# A nanobody interface on the histidine utilization repressor

The target, a histidine utilization repressor from Alphaproteobacteria: MTLSLHERIRTDIETGILSGKLAPDQRIPVEHELMEVYGCSRMTVNKALSALVAAGLIDRRKRAGSFVARPKVDSMVLDVPDLAAEVAKRGGVYGYRLLIRKVRAPDRDKGEEQALAGTGKLLQIDGIHLADGVPLAVERRLISLAAVPAIEEIDPEVESPGGWLLRHVPWTEAETRISAVPAEGETATLLGVGPTTPCLLVERQTWRGKERITSVQQYFLGDQYSLVARFGHGVPAK

The starting binder, a 113-residue nanobody: EVQLVESGGGVVQPGGSLRLSCVASRIDVSLSLIAWYRQTPGNQRDWLATIRSDGNTIYADSVKGRFTVSRDNAKNTVYLQMNSLRPEDTALYYCRDFLGDYWGQGTLVTVSS

Structure prediction before any mutation:
Amino acid sequence: MTLSLHERIRTDIETGILSGKLAPDQRIPVEHELMEVYGCSRMTVNKALSALVAAGLIDRRKRAGSFVARPKVDSMVLDVPDLAAEVAKRGGVYGYRLLIRKVRAPDRDKGEEQALAGTGKLLQIDGIHLADGVPLAVERRLISLAAVPAIEEIDPEVESPGGWLLRHVPWTEAETRISAVPAEGETATLLGVGPTTPCLLVERQTWRGKERITSVQQYFLGDQYSLVARFGHGVPAK
Amino acid sequence: EVQLVESGGGVVQPGGSLRLSCVASRIDVSLSLIAWYRQTPGNQRDWLATIRSDGNTIYADSVKGRFTVSRDNAKNTVYLQMNSLRPEDTALYYCRDFLGDYWGQGTLVTVSS
């Protein structure tokens, strides 16, 4: 299917930003150049640029033009990982085991669930990530069905929920909190470890513009997984 | 680093033809918007033609019908076929990866009797 011209402009710029071709603070070509080079109206260009502003990918600066948004370095911790690719990169065989798949209303006592759900319901999808058949991480995930209705159609045995989201759902902002915690209760049992075994707890919320997409907690065995954050003054290449 | 290298310029008589090449490295021309520009001394660069990632082409009125942009993805190269050249086409010709804002060094085209 051929994209509309405003979708083409938006996608080209978005891809350029996410791939690192367009660096933070880099100036987006002015509207006149975009009209000329894409062969389109000012209205078409404005529609594309406005969508990019709404998604948080570019900023308009009065009298100076539009620029690639600068990520907030002090709030950015990690890229969103593809665990299947990471396990494969180290020569292992990735697996995912579904534990819970349930559509439910947000808990009325949890404001974060209400904010995630928006006007709709949540998909609760919990599972275990495996490396060579051995538990790597226990995941408890909520996904906004208002934001991502297509998620109800996925087969977790084919593709993990996190992997599917990473490939099919654009995101503009993520907040990650990492804590060291002992494995406890059900989590320890699911990981196959004792109750004091050190874990990395990764908690992440993900947005597309103003819309929340997913909230996840992942308990990783500390001796089998490392998290690396690289900070800099540029958009990461590739 | 990204490089764009133009070639194929030279001296040609009015009414003649030239084919310019833009060989890219470290970017994929099939996923890029590549545009051709030209510049005469003392003037800004003028846009001439675009080939978009979807393969569609767009031309400035001044060259429409005389210039054709094409792409060879296997060679990672964009071409500008220039026909029916006129003295006013004399310029330094550049290709540009439009969104990345990468420019080549240019190739000189001289159209003189």

The site combines helical target residues, including R8, D12, I13 and the stretch from E33 to Y38, with loop residues K21, L22, Q26 and P29. Numbering is sequential along each chain and follows no antibody scheme. Every structure and change in binding described here is a prediction, and none is a measurement. Each round modifies the running best, which at first is the starting binder.

## CDR3 and CDR1

Round 1 evaluates Y102→D in CDR3, where the tyrosine only grazes target K21. The result is predicted to bind as tightly as the running best, which stays in place. The aspartate makes no lasting contact despite the nearby positive charge, so this position probably contributes little.

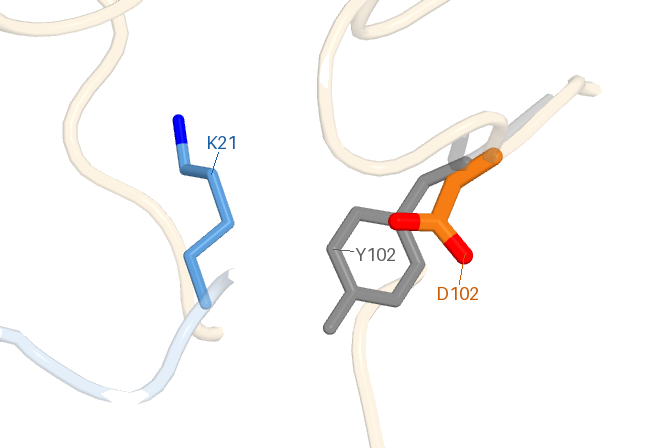
Y102→D beside target K21, with the old side chain in gray, the new one in orange and target residues in blue. The close-ups each come from a single predicted structure, whose polar contacts are dashed; only those that persist from model to model count as bonds in the text.

Round 2 tries F98→S. The phenylalanine lies against target P29, E33, L34, V37 and Y38. The variant is expected to show far weaker binding than the running best and is dropped. Serine only brushes P29 and V37, and binder L99 loses its backbone hydrogen bond to target Q26, although binder S53 gains a hydrogen bond to target D12. A small polar group likely leaves this largely hydrophobic surface uncovered.

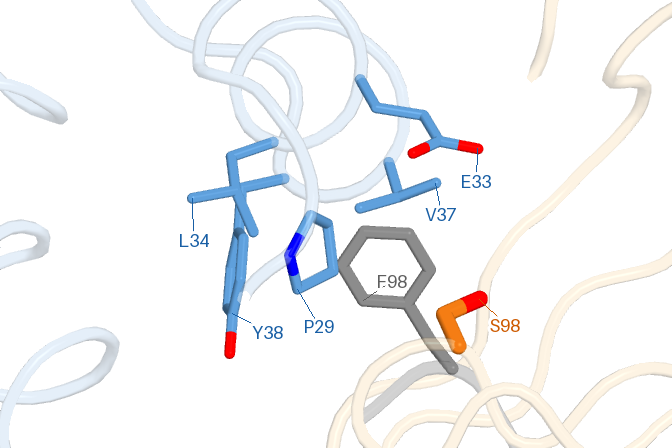
F98→S with target P29, E33, L34, V37 and Y38.

Round 3 changes the binder by L33→R in CDR1, where leucine rests on target V37 and Y38. A large impairment of predicted binding follows, and the replacement is discarded. No reliable bound arrangement emerges, so contacts cannot explain the result, though a charge may be costly on this nonpolar patch.

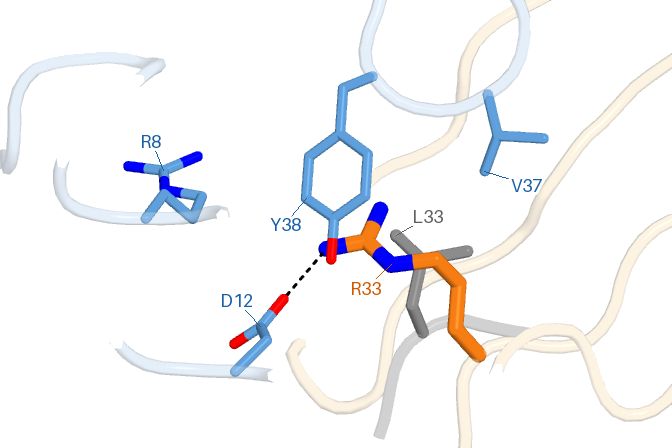
L33→R with target R8, D12, V37 and Y38.

## Around target V37 and Y38

Round 4 makes R52→H/I58→K in CDR2. The arginine skims target L5 and Y38, while the isoleucine packs against Y38 and G39. Predicted binding surpasses that of the running best, and the variant takes its place. Both new side chains lie on Y38, while binder T50 loses its hydrogen bond to the target V37 backbone. The compact histidine ring and lysine's aliphatic stem may both suit the tyrosine, but neither can be credited alone.

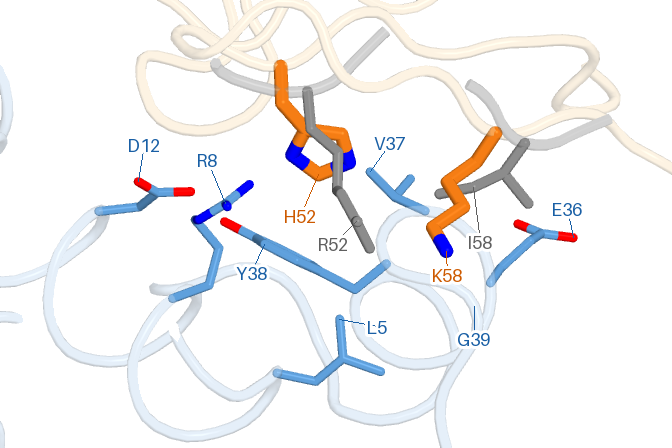
R52→H/I58→K with target L5, R8, D12 and E36 through G39.

Round 5 tries L33→M, again replacing the leucine on target V37 and Y38. The modelled complex holds as tightly as the running best, and leucine stays. Methionine keeps the Y38 contact, and binder H52 now reaches V37. Together with the arginine result, this suggests that position 33 accepts some change of shape if it remains hydrophobic.

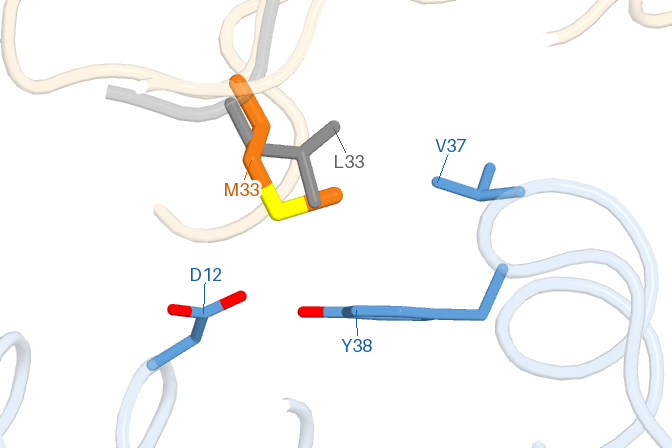
L33→M with target D12, V37 and Y38.

## The CDR3 tip and nearby CDR2

Round 6 evaluates G100→A, at a glycine lightly touching target K21, L22 and Q26. It neither helps nor hurts predicted binding and is not kept. Alanine packs against K21, and its backbone hydrogen-bonds to Q26. A methyl group apparently fits, but these contacts bring no net gain.

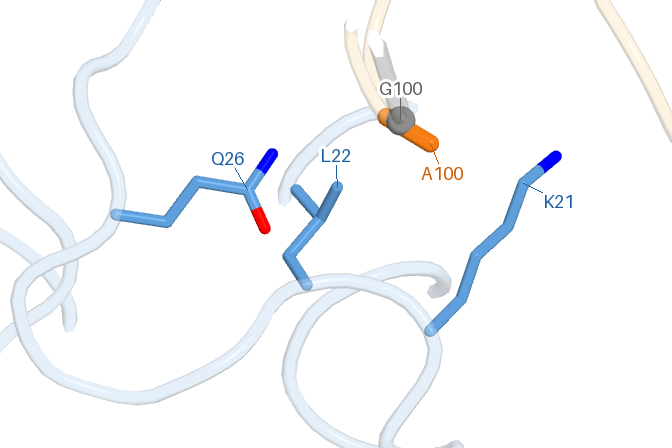
G100→A with target K21, L22 and Q26.

Round 7 evaluates F98→Y, at the ring now covering target P29, E33, L34 and V37. The result is predicted to be a much looser binder than the running best and is set aside. Tyrosine touches the same residues, so the contacts do not explain the loss. Its hydroxyl may be hard to accommodate in a snug, mostly nonpolar space.

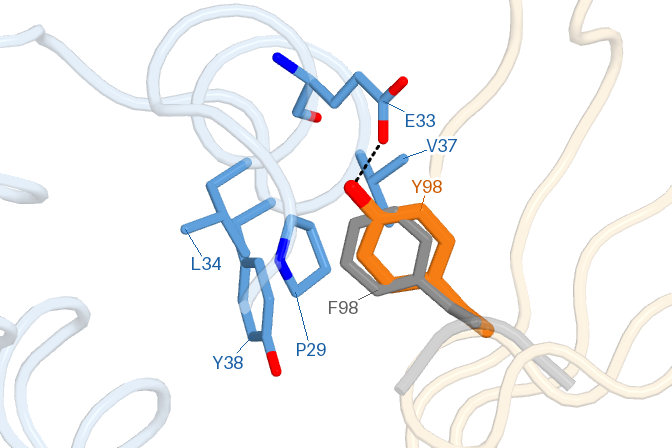
F98→Y with target P29, E33, L34, V37 and Y38.

Round 8 applies F98→S to that same ring, now alongside binder H52 and K58. The variant is expected to bind far more weakly than the running best, so phenylalanine stays. Serine scarcely reaches target P29 and V37, and the bond from binder L99 to target Q26 disappears. Binder T50 regains its bond to the V37 backbone, which seems a poor substitute for the lost packing.

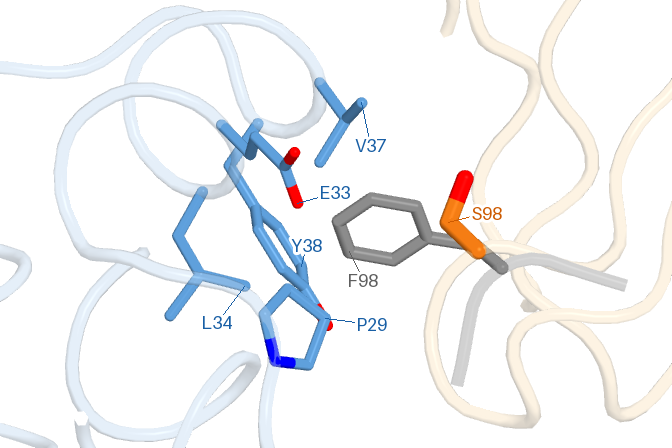
F98→S with target P29, E33, L34, V37 and Y38.

Round 9 changes the binder by T50→A in CDR2, where threonine packs against target V37. Predicted binding is enhanced, and this becomes the running best. Alanine hardly touches V37, but binder H52 now packs there. Trimming a threonine that no longer hydrogen-bonds to the target may let its neighbours settle closer.

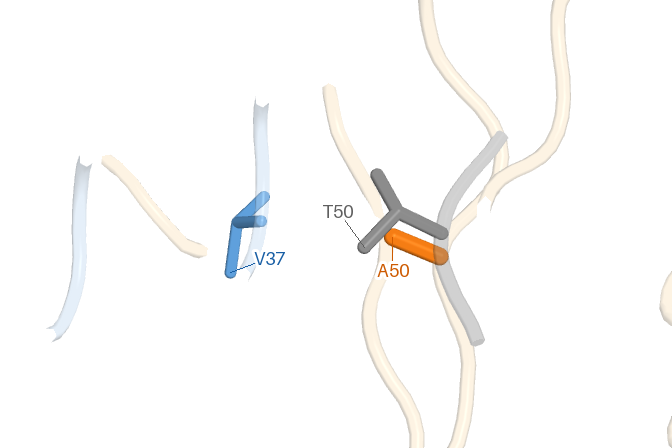
T50→A beside target V37.

Round 10 tries F98→S with binder A50 in place, again removing the ring from target P29, E33, L34 and V37. Computed binding trails far behind the running best, which is retained. Serine again only brushes P29 and V37. Binder A50 takes over from H52 in packing on V37, and binder L99 loses its Q26 bond. The recurring loss of that bond suggests that the ring also positions the loop.

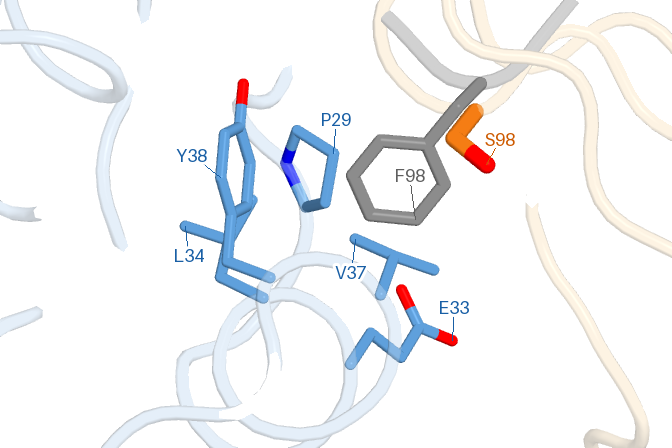
F98→S with target P29, E33, L34, V37 and Y38.

Round 11 makes H52→L/G100→Y. The histidine packs against target V37 and Y38 and hydrogen-bonds to the V37 backbone, while the glycine grazes target K21, L22 and Q26. The modelled complex holds far less tightly than the running best, and both replacements are dropped. Leucine retains only Y38, and tyrosine lies against target G16, K21 and L22. Hydrogen bonds from binder S32 to K21 and binder L99 to Q26 vanish. Leucine cannot reproduce histidine's bond, and tyrosine may displace CDR3, but their effects cannot be separated.

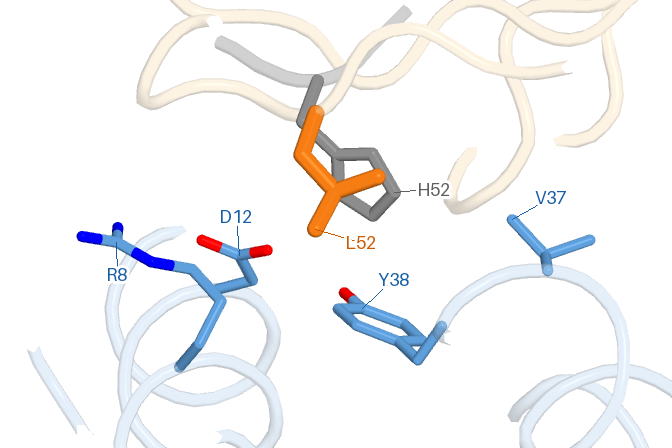
H52→L with target R8, D12, V37 and Y38.

## Around target K21 and E33

Round 12 evaluates D97→L, replacing the salt-bridge partner of target K21. This hurts predicted binding and is not kept. Leucine finds no stable contact, and the bonds from binder S32 to K21 and binder L99 to target Q26 are lost. The negative charge probably helps organize this edge of the interface.

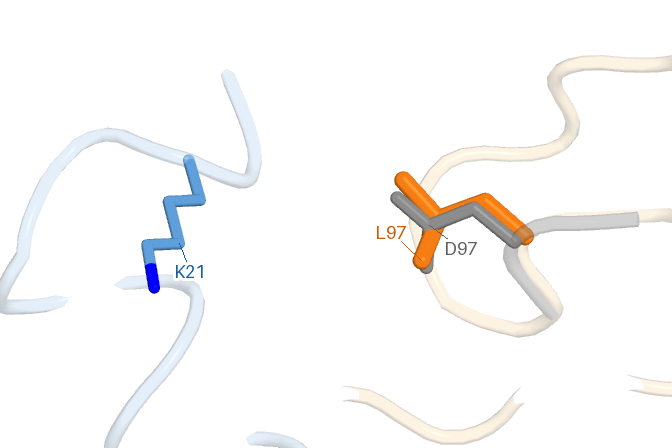
D97→L beside target K21.

Round 13 evaluates F98→Y with binder A50 present, at the ring on target P29, E33, L34 and V37. The result is predicted to be a much looser binder than the running best, so phenylalanine remains. Tyrosine still covers P29, L34 and V37 and now hydrogen-bonds to the E33 backbone, but binder R96 loses its salt bridge to E33. That bridge was not lost in round 7, so a poorly fitting hydroxyl is the likelier common cause.

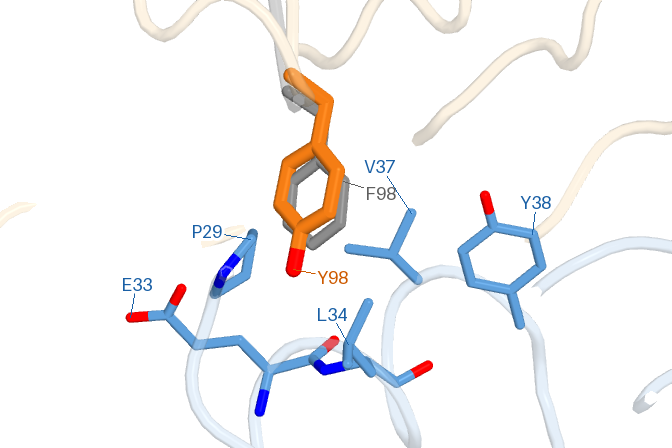
F98→Y with target P29, E33, L34, V37 and Y38.

Round 14 tries R96→Y, at the arginine that pairs with target E33. The variant is predicted to show weaker binding than the running best and is discarded. Tyrosine makes no persistent contact, suggesting that a neutral ring cannot replace the charge pairing.

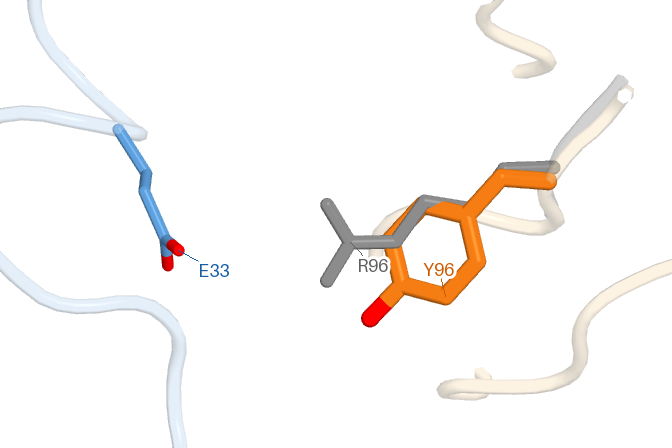
R96→Y beside target E33.

Round 15 changes the binder by F98→Y/L99→F. F98 covers target P29, E33, L34 and V37, while L99 packs against target D12, I13 and P29, with its backbone bonded to Q26. Predicted binding is greatly impaired, and neither replacement is kept. F99 preserves leucine's contacts and adds target L22, L34 and Y38. Y98 again bonds to the E33 backbone as binder R96 loses its salt bridge. Tyrosine alone could account for the decline, so the value of F99 remains unknown.

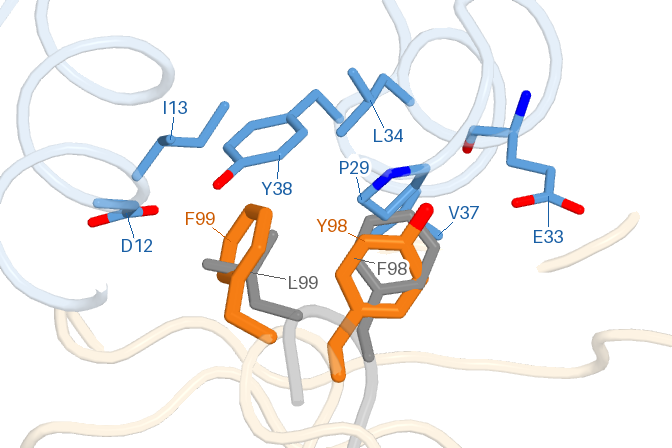
F98→Y/L99→F with target D12, I13, P29, E33, L34, V37 and Y38.

Round 16 makes S32→W in CDR1, where serine hydrogen-bonds to target K21. Predicted binding surpasses that of the running best, and the replacement is kept. Tryptophan spreads over target T15, G16 and K21, while binder H52 stops packing on target V37. Glycine's lack of a side chain likely lets the broad ring lie close to the helix, outweighing the lost hydrogen bond.

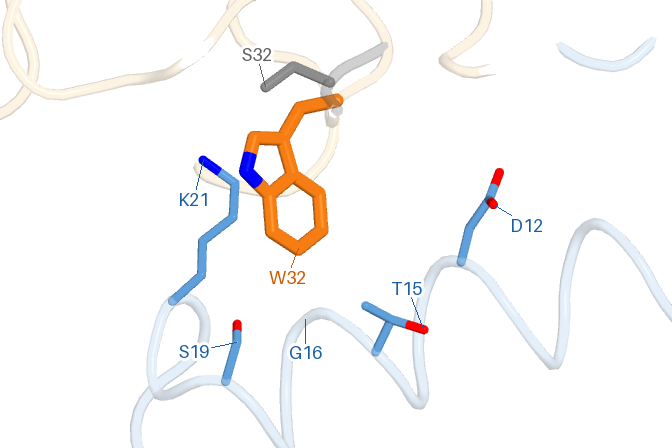
S32→W with target D12, T15, G16, S19 and K21.

## The whole interface

The best design carries S32→W/T50→A/R52→H/I58→K. It is predicted to bind far better than the starting binder, with a confidently modelled interface.

Its sequence: EVQLVESGGGVVQPGGSLRLSCVASRIDVSLWLIAWYRQTPGNQRDWLAAIHSDGNTKYADSVKGRFTVSRDNAKNTVYLQMNSLRPEDTALYYCRDFLGDYWGQGTLVTVSS

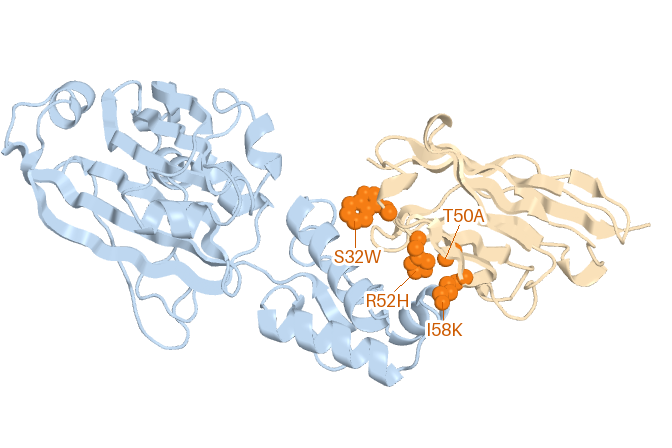
The whole final complex, with the target in pale blue, the binder in pale orange and side chains that differ from the start as orange spheres.

The predictions favor a hydrophobic center bordered by complementary charges. Binder F98 covers target P29, L34 and V37, beside binder L99 on target I13 and P29. Position 33 needs a nonpolar side chain, leucine or methionine, against target Y38. Binder R96 and D97 should keep their charges for target E33 and K21. Binder W47 on target E36 and V37, and binder S53 and D54 at target R8, also contribute contacts but were never varied.

Around that center, the predictions favor a broad tryptophan at binder position 32, a small alanine at 50, and H52 with K58 against target Y38. They argue against serine or tyrosine at 98, arginine at 33, and L52 combined with Y100.